# Designing a minibinder against a DUF5069 domain-containing protein

The target is a DUF5069 domain-containing protein from a Verrucomicrobiota bacterium.

Target sequence: MRSACLPHHPAVAYLFLVRTMAPLDLTKTSPRSPRQELRGLCMLPRMIDIARAMLPGGDVGDYEIGREKTLSAVVLGVFGMSVRQFVQVVRDARTDDDVAEWLWPAATMPPDTLSTRLRGVTVSDVPAELRPEFQRLYSAEHPPDRLVFDVLDADDARAFARMA

Starting binder sequence: MEVFTLPREDYEQLFWAGWWQFSRFFGARDDPDRRNPVRILPDPEEGLITIIVDVDDLDDLDDEEREELRELRDFIREFIREEEEER

Here is the predicted structure of the unmutated complex.
């Protein structure tokens, strides 16, 4: 009985038109922290926000997923997918949980095991060949025991402090 | 094209031994009309992971990409050889 409205009624029209996630503008709002979890996997809510910014009408700003030598590429690798495939999954999803439903059957290791490993990655865990680019992307040198998730949180804060 | 099949636990060891330095291919190939040069296919019912590495059959790889892909293939071969010797 809930859907007896005409197509032009705002509630019914909204339900019929909102079948996928809305685009996001990351020049105006920060993506979720890498510590946020979807079904126990960190990084994934952040990656969804960046993928939403890649949709038509969105704006990624300076954010990216799947760049070689980054933790988001590791997550994509665990699910065996490319950036474009991930963006397509997000485009066709209505909610974060729909994304998880698509991803979980393809996991090559338990997502909670992956989550634990990602949370513990420090600056000293970054391969030596990658450290110059890492420091350039995230500005100043960081101590070797600093968590990479702390680096990402600090970078988010810096990006939006300039706009405030 | 080379195909490797591993128990899931061995794949997890391979992944953390150095797999993530090869993540260049898991984020770099984004053409839905072409196969990815590295494909990972889980079989949860059998507890296996299949890795497919396709160095020579994809025409759109440049020389640097092919060399990196050969290095990954060789790394996987050596890992499997070492695991078989340690059993």

All structures and effects described here are computed predictions, not measurements, and real binding may differ.

(1) For the design with D30->E and P42->Q, predicted affinity stays level with that of the starting binder. Loop residue D30 packs and hydrogen-bonds with target R84, whereas the longer glutamate only grazes it. In strand 2, Q42 adds hydrogen bonds to the backbone of target A106 and A107. Gain and loss may cancel, and the starting binder remains the current lead.

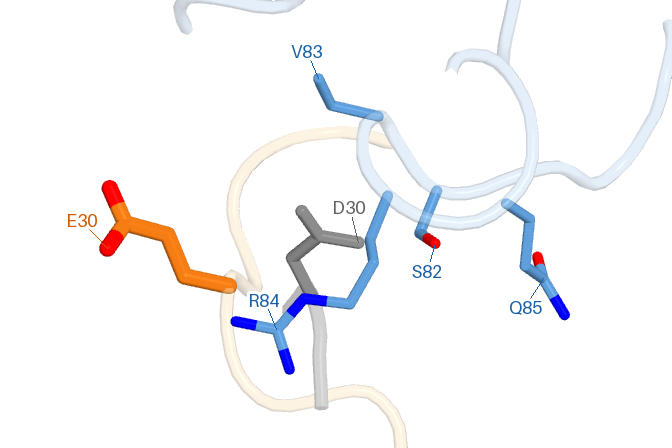
D30->E beside target S82, V83, R84 and Q85, with the old side chain gray, the new one orange and target residues blue. Only one of the repeated predictions is pictured each time, with dashes for its possible hydrogen bonds; the text counts only contacts that most of the models share.

(2) Against the current lead, F25->Y is predicted to bind more strongly. Neither ring at this helix 1 position makes lasting contact with the target, so the effect is probably indirect. Nearby, binder A28 comes to rest on target M81, while binder F26 leaves target G77. The substitution is carried forward.

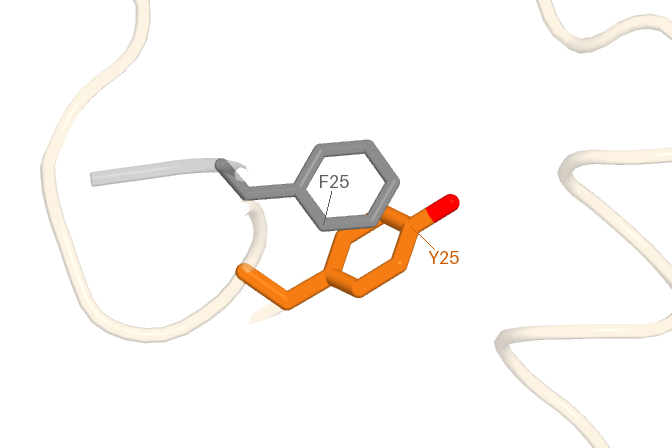
F25->Y, with no target residue near enough to be drawn.

(3) Together, Y11->H and I49->V seem to hurt predicted binding. H11 in helix 1 sits more firmly on target T108 than the tyrosine does, and position 49 in strand 3 skims T108 with either side chain. Binder A28 loses target M81, but other contacts form, so the interface offers no clear explanation. Both substitutions are dropped.

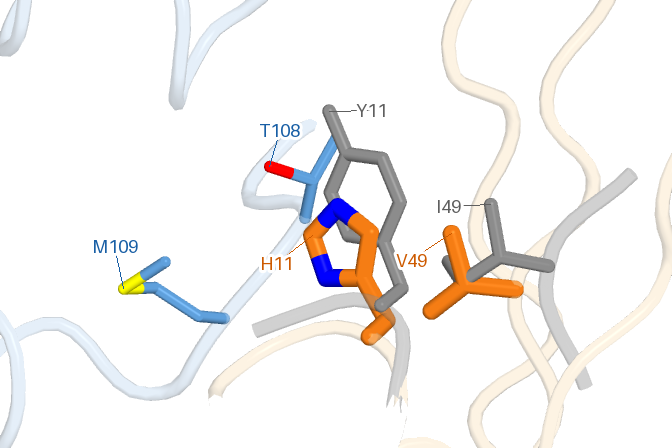
Y11->H and I49->V near target T108 and M109.

(4) With G27->I, A28->P and D30->E, computed affinity improves greatly over the current lead. All three lie in one binder loop. Where glycine hardly reaches the target, I27 lays a hydrophobic side chain on target A73 and L76. P28 covers target G80 and M81 in place of alanine's M81 and S82, and may stiffen the loop. E30 gives up a hydrogen bond to target S82 but bonds to the backbone of V83 as well as R84. No single substitution can be credited, and all three enter the current lead.

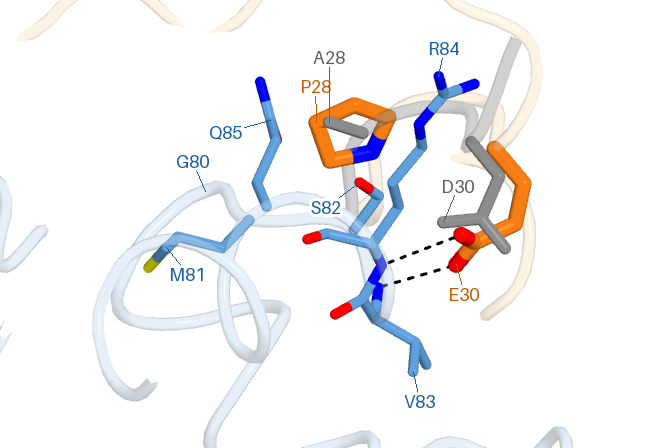
D30->E and A28->P along target residues G80 to Q85.

(5) In modelled binding, P42->K ties with the current lead. Proline only brushes target A106, while lysine lies along A106 to T108 and hydrogen-bonds to the backbone of P105 and A107. Binder I49 loses its contact with T108, however, and ordering a flexible lysine may carry a cost of its own. P42 stays.

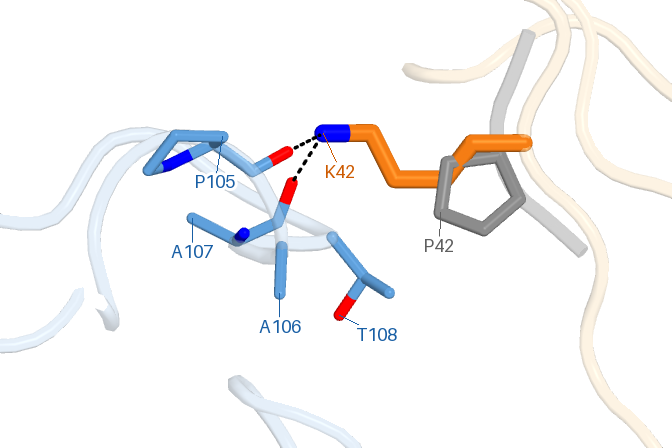
P42->K beside target P105, A106, A107 and T108.

(6) For the design with E12->Q, W19->G and W20->L, predicted affinity falls relative to the current lead. Among these helix 1 positions, 12 keeps its contact with target M109. Glycine removes the ring that covers target K69, A73 and V74, and L20 still packs against the target but lacks the backbone hydrogen bond to K69. Lost packing at position 19 is a plausible cause, though it is not isolated. None is kept.

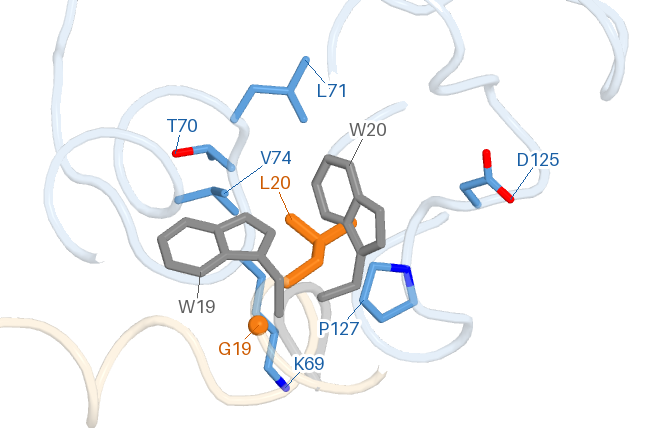
W20->L and W19->G near target K69, T70, V74 and P127, with the old binder laid onto the new pose.

(7) Against the current lead, the combination of W19->E, S23->Q and P28->N is predicted to be far weaker. E19 retains only target V74 of the tryptophan's three partners and puts a charge beside that nonpolar side chain. Q23 gains hydrogen bonds to the backbone of target K69 and T70, and N28 bonds to target G80 and Q85. These polar contacts apparently cannot make up for losing the aromatic ring, the rigid proline, or both. The design is set aside.

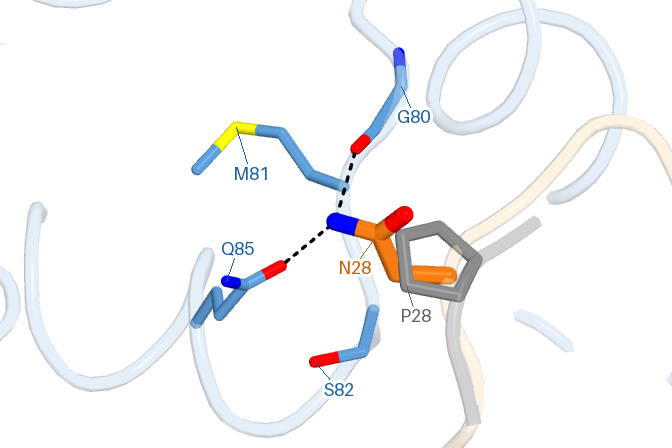
P28->N beside target G80, M81, S82 and Q85.

(8) Taken together, W20->K, S23->Y and R24->Q seem not to matter for predicted binding. K20 gives up the tryptophan's packing against target K69, P127 and L130, and Q24 loses a marginal contact with target E68. One helical turn from position 20, Y23 lies against E68 and K69 and hydrogen-bonds to E68, which may compensate. The current lead is unchanged.

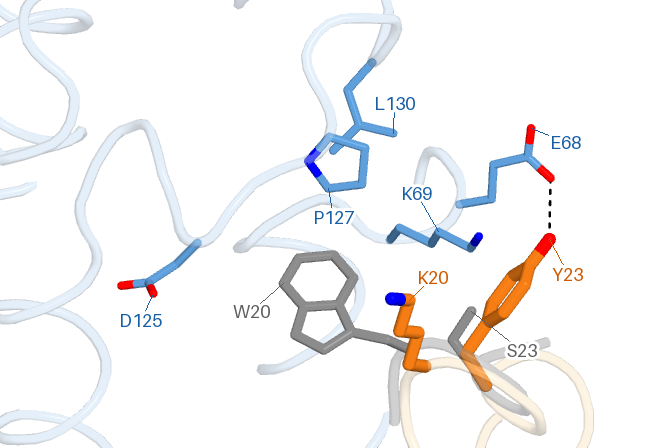
W20->K and S23->Y near target E68, K69, P127 and L130.

(9) With W16->V and I49->H, expected affinity is diminished versus the current lead. W16 in helix 1 spans target V74, M109, L114 and R117, but the small valine reaches only R117. H49 exchanges packing against target T108 for a hydrogen bond to its backbone. Uncovering the largely hydrophobic patch under W16 is a likely cause, although H49 may contribute. Neither is kept.

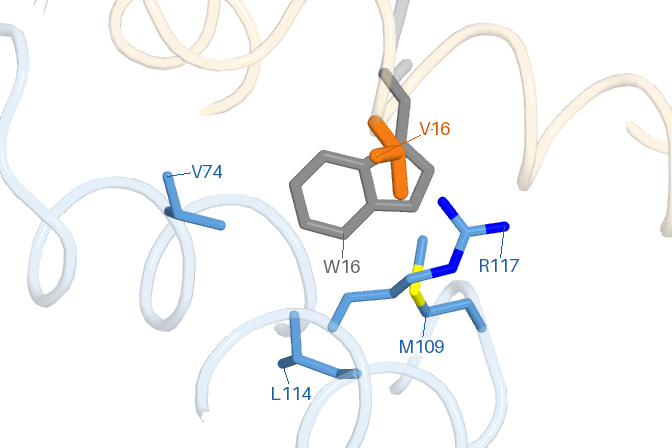
W16->V among target V74, M109, L114 and R117.

(10) The pair E12->H and W20->Q gives a predicted tie with the current lead. H12 keeps target M109 and adds P110 and a hydrogen bond to the T108 backbone. Q20 preserves the backbone hydrogen bond to target K69 but sheds the tryptophan's packing. Either the changes offset each other or that packing is worth little. E12 and W20 remain.

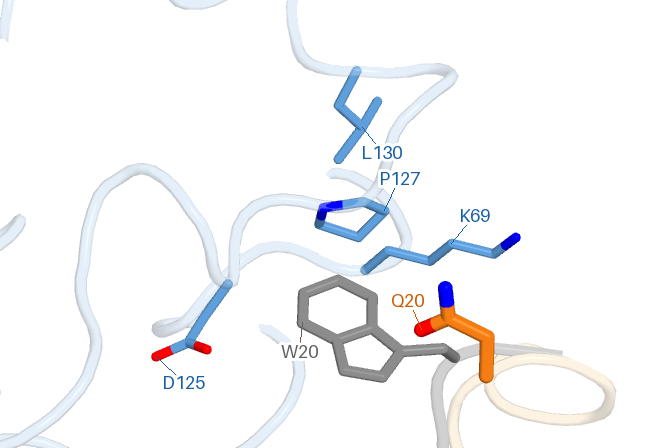
W20->Q near target K69, D125, P127 and L130.

(11) For the F15->W design, computed affinity falls sharply relative to the current lead. F15 in helix 1 fits against target V74, V78 and M109. The larger indole keeps V74 and M109 but meets G77 instead of V78, and binder E30 loses its packing against target S82. Because this substitution is made alone, it suggests a hydrophobic site that fits a phenyl ring and has little room for more. F15 is retained.

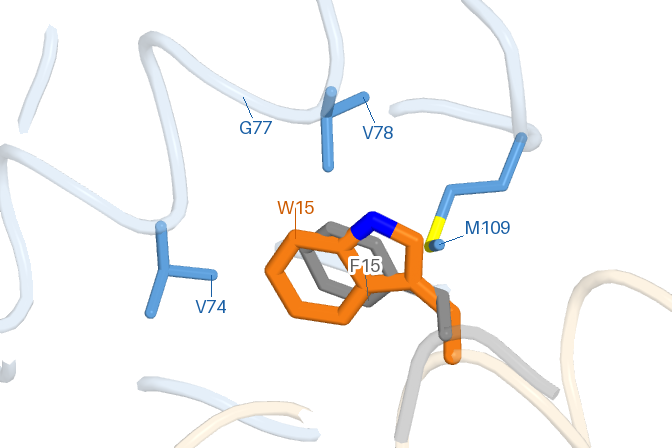
F15->W among target V74, G77, V78 and M109.

(12) Against the current lead, the design with W20->F, E30->D and E86->R is predicted to be equivalent. F20 keeps target P127 and the backbone hydrogen bond to K69, though it no longer reaches L130. D30 holds the same hydrogen bonds to the backbone of target V83 and R84 as glutamate, so either acid appears to serve. Position 86 in helix 2 is off the interface. None is carried forward.

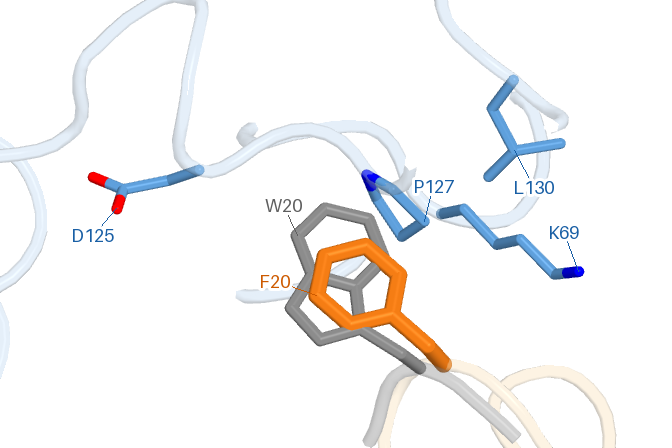
W20->F near target K69, D125, P127 and L130.

(13) On its own, E86->L seems to make no difference to modelled binding. Neither the charged nor the hydrophobic side chain engages the target, which probably explains the indifference. E86 stays.

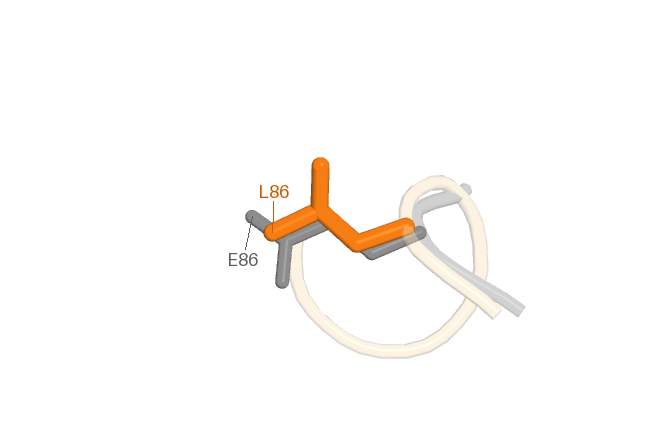
E86->L, with no target residue near enough to be drawn.

(14) With W19->F and R34->L, predicted affinity improves over the current lead. F19 keeps target A73 and V74 but releases K69. Binder S23 now packs against K69 and hydrogen-bonds to its backbone, while binder W20 gains target V74 and loses L130 and its own bond to K69. The smaller ring may let helix 1 settle more snugly. Loop position 34 has no stable target contact before or after, but an indirect effect cannot be excluded. Both substitutions are carried forward.

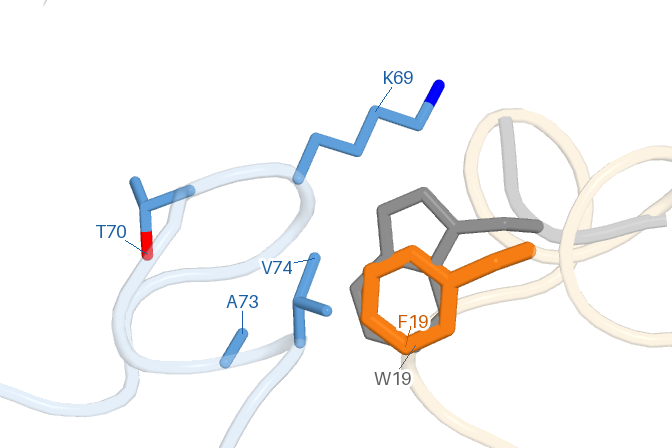
W19->F beside target K69, T70, A73 and V74.

(15) Comparing S23->G with the current lead gives a large predicted advantage to the lead. Glycine loses both the packing and the hydrogen bond with target K69. The effect spreads along helix 1, as binder F19 leaves target A73 and V74 and binder W16 also leaves V74. Loss of the serine contact, perhaps with glycine's tendency to loosen a helix, may unseat this face. S23 is retained.

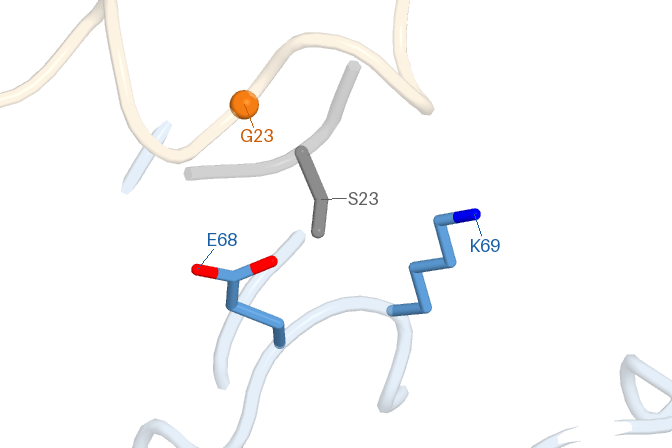
S23->G beside target E68 and K69.

(16) For the design with F19->L and S23->D, expected affinity falls below that of the current lead. Leucine does not maintain the ring's contacts with target A73 and V74. D23 keeps the hydrogen bond to the target K69 backbone but brings a negative charge close to target E68. Lost packing and charge repulsion could each contribute, and both substitutions are dropped.

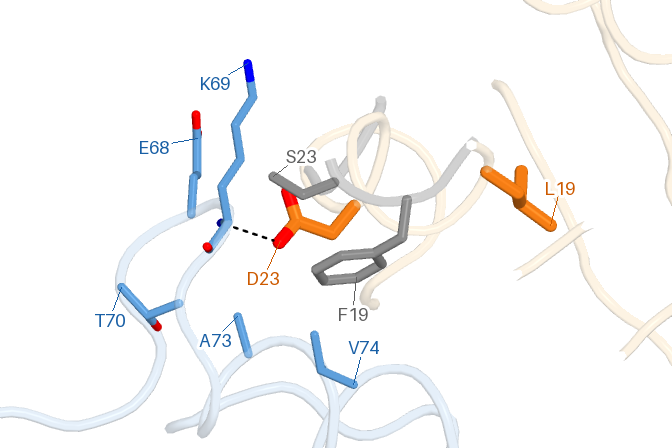
S23->D and F19->L near target E68, K69, A73 and V74.

(17) Against the current lead, I27->V is equivalent in predicted binding. The shorter loop side chain loses target A73 but still rests on L76, which suggests that the A73 contact is dispensable here. I27 stays.

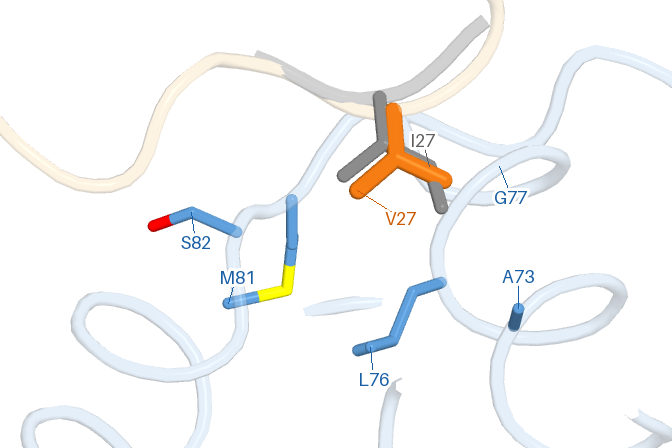
I27->V near target A73, L76, G77 and M81.

(18) The substitution R24->K seems not to matter for computed binding. Arginine packs against target E68 and forms a salt bridge with it, whereas lysine keeps only the packing. The bridge appears to add little, as is common on protein surfaces. R24 stays.

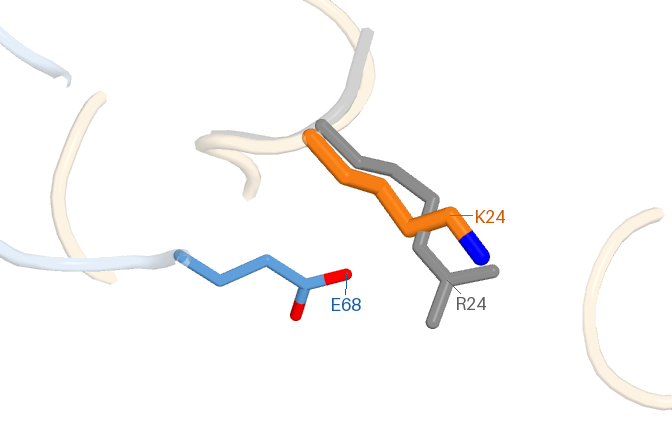
R24->K beside target E68.

The best binder overall is design 14, which carries F25->Y, G27->I, A28->P, D30->E, W19->F and R34->L. It is predicted to bind far better than the starting binder, and its interface is modelled with confidence.

Final binder sequence: MEVFTLPREDYEQLFWAGFWQFSRYFIPREDPDLRNPVRILPDPEEGLITIIVDVDDLDDLDDEEREELRELRDFIREFIREEEEER

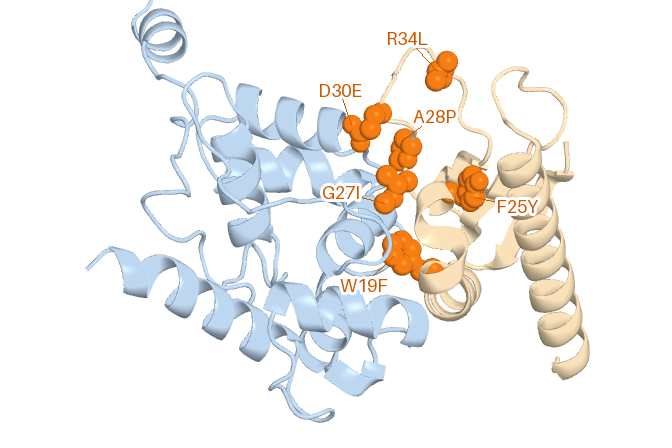
The whole final complex, with the target pale blue, the binder pale orange and side chains that differ from the start as orange spheres.

The predictions favor a binder that presents an aromatic helix face to the hydrophobic surface formed by target A73, V74, V78, M109 and L114. Binder F15, W16 and F19 carry this face. Beside them, S23 supplies a small, neutral hydrogen-bonding side chain for the target K69 backbone. The following loop provides a second anchor, with isoleucine or valine at 27 against target L76, proline at 28 over target G80 to S82, and an acidic residue at 30 bonding to the backbone of target V83 and R84. Tyrosine is favored over phenylalanine at 25 despite making no steady contact, while binder positions 20, 24, 42 and 86 appear permissive.

The clearest things to avoid are tryptophan at 15 and glycine at 23. Combined substitutions also argue, less directly, against a nonaromatic residue at 19, a small one at 16, an acid at 23 near target E68, and H11 paired with V49. Extra hydrogen bonds to the target backbone from P105 to T108 bring no net predicted gain in these designs.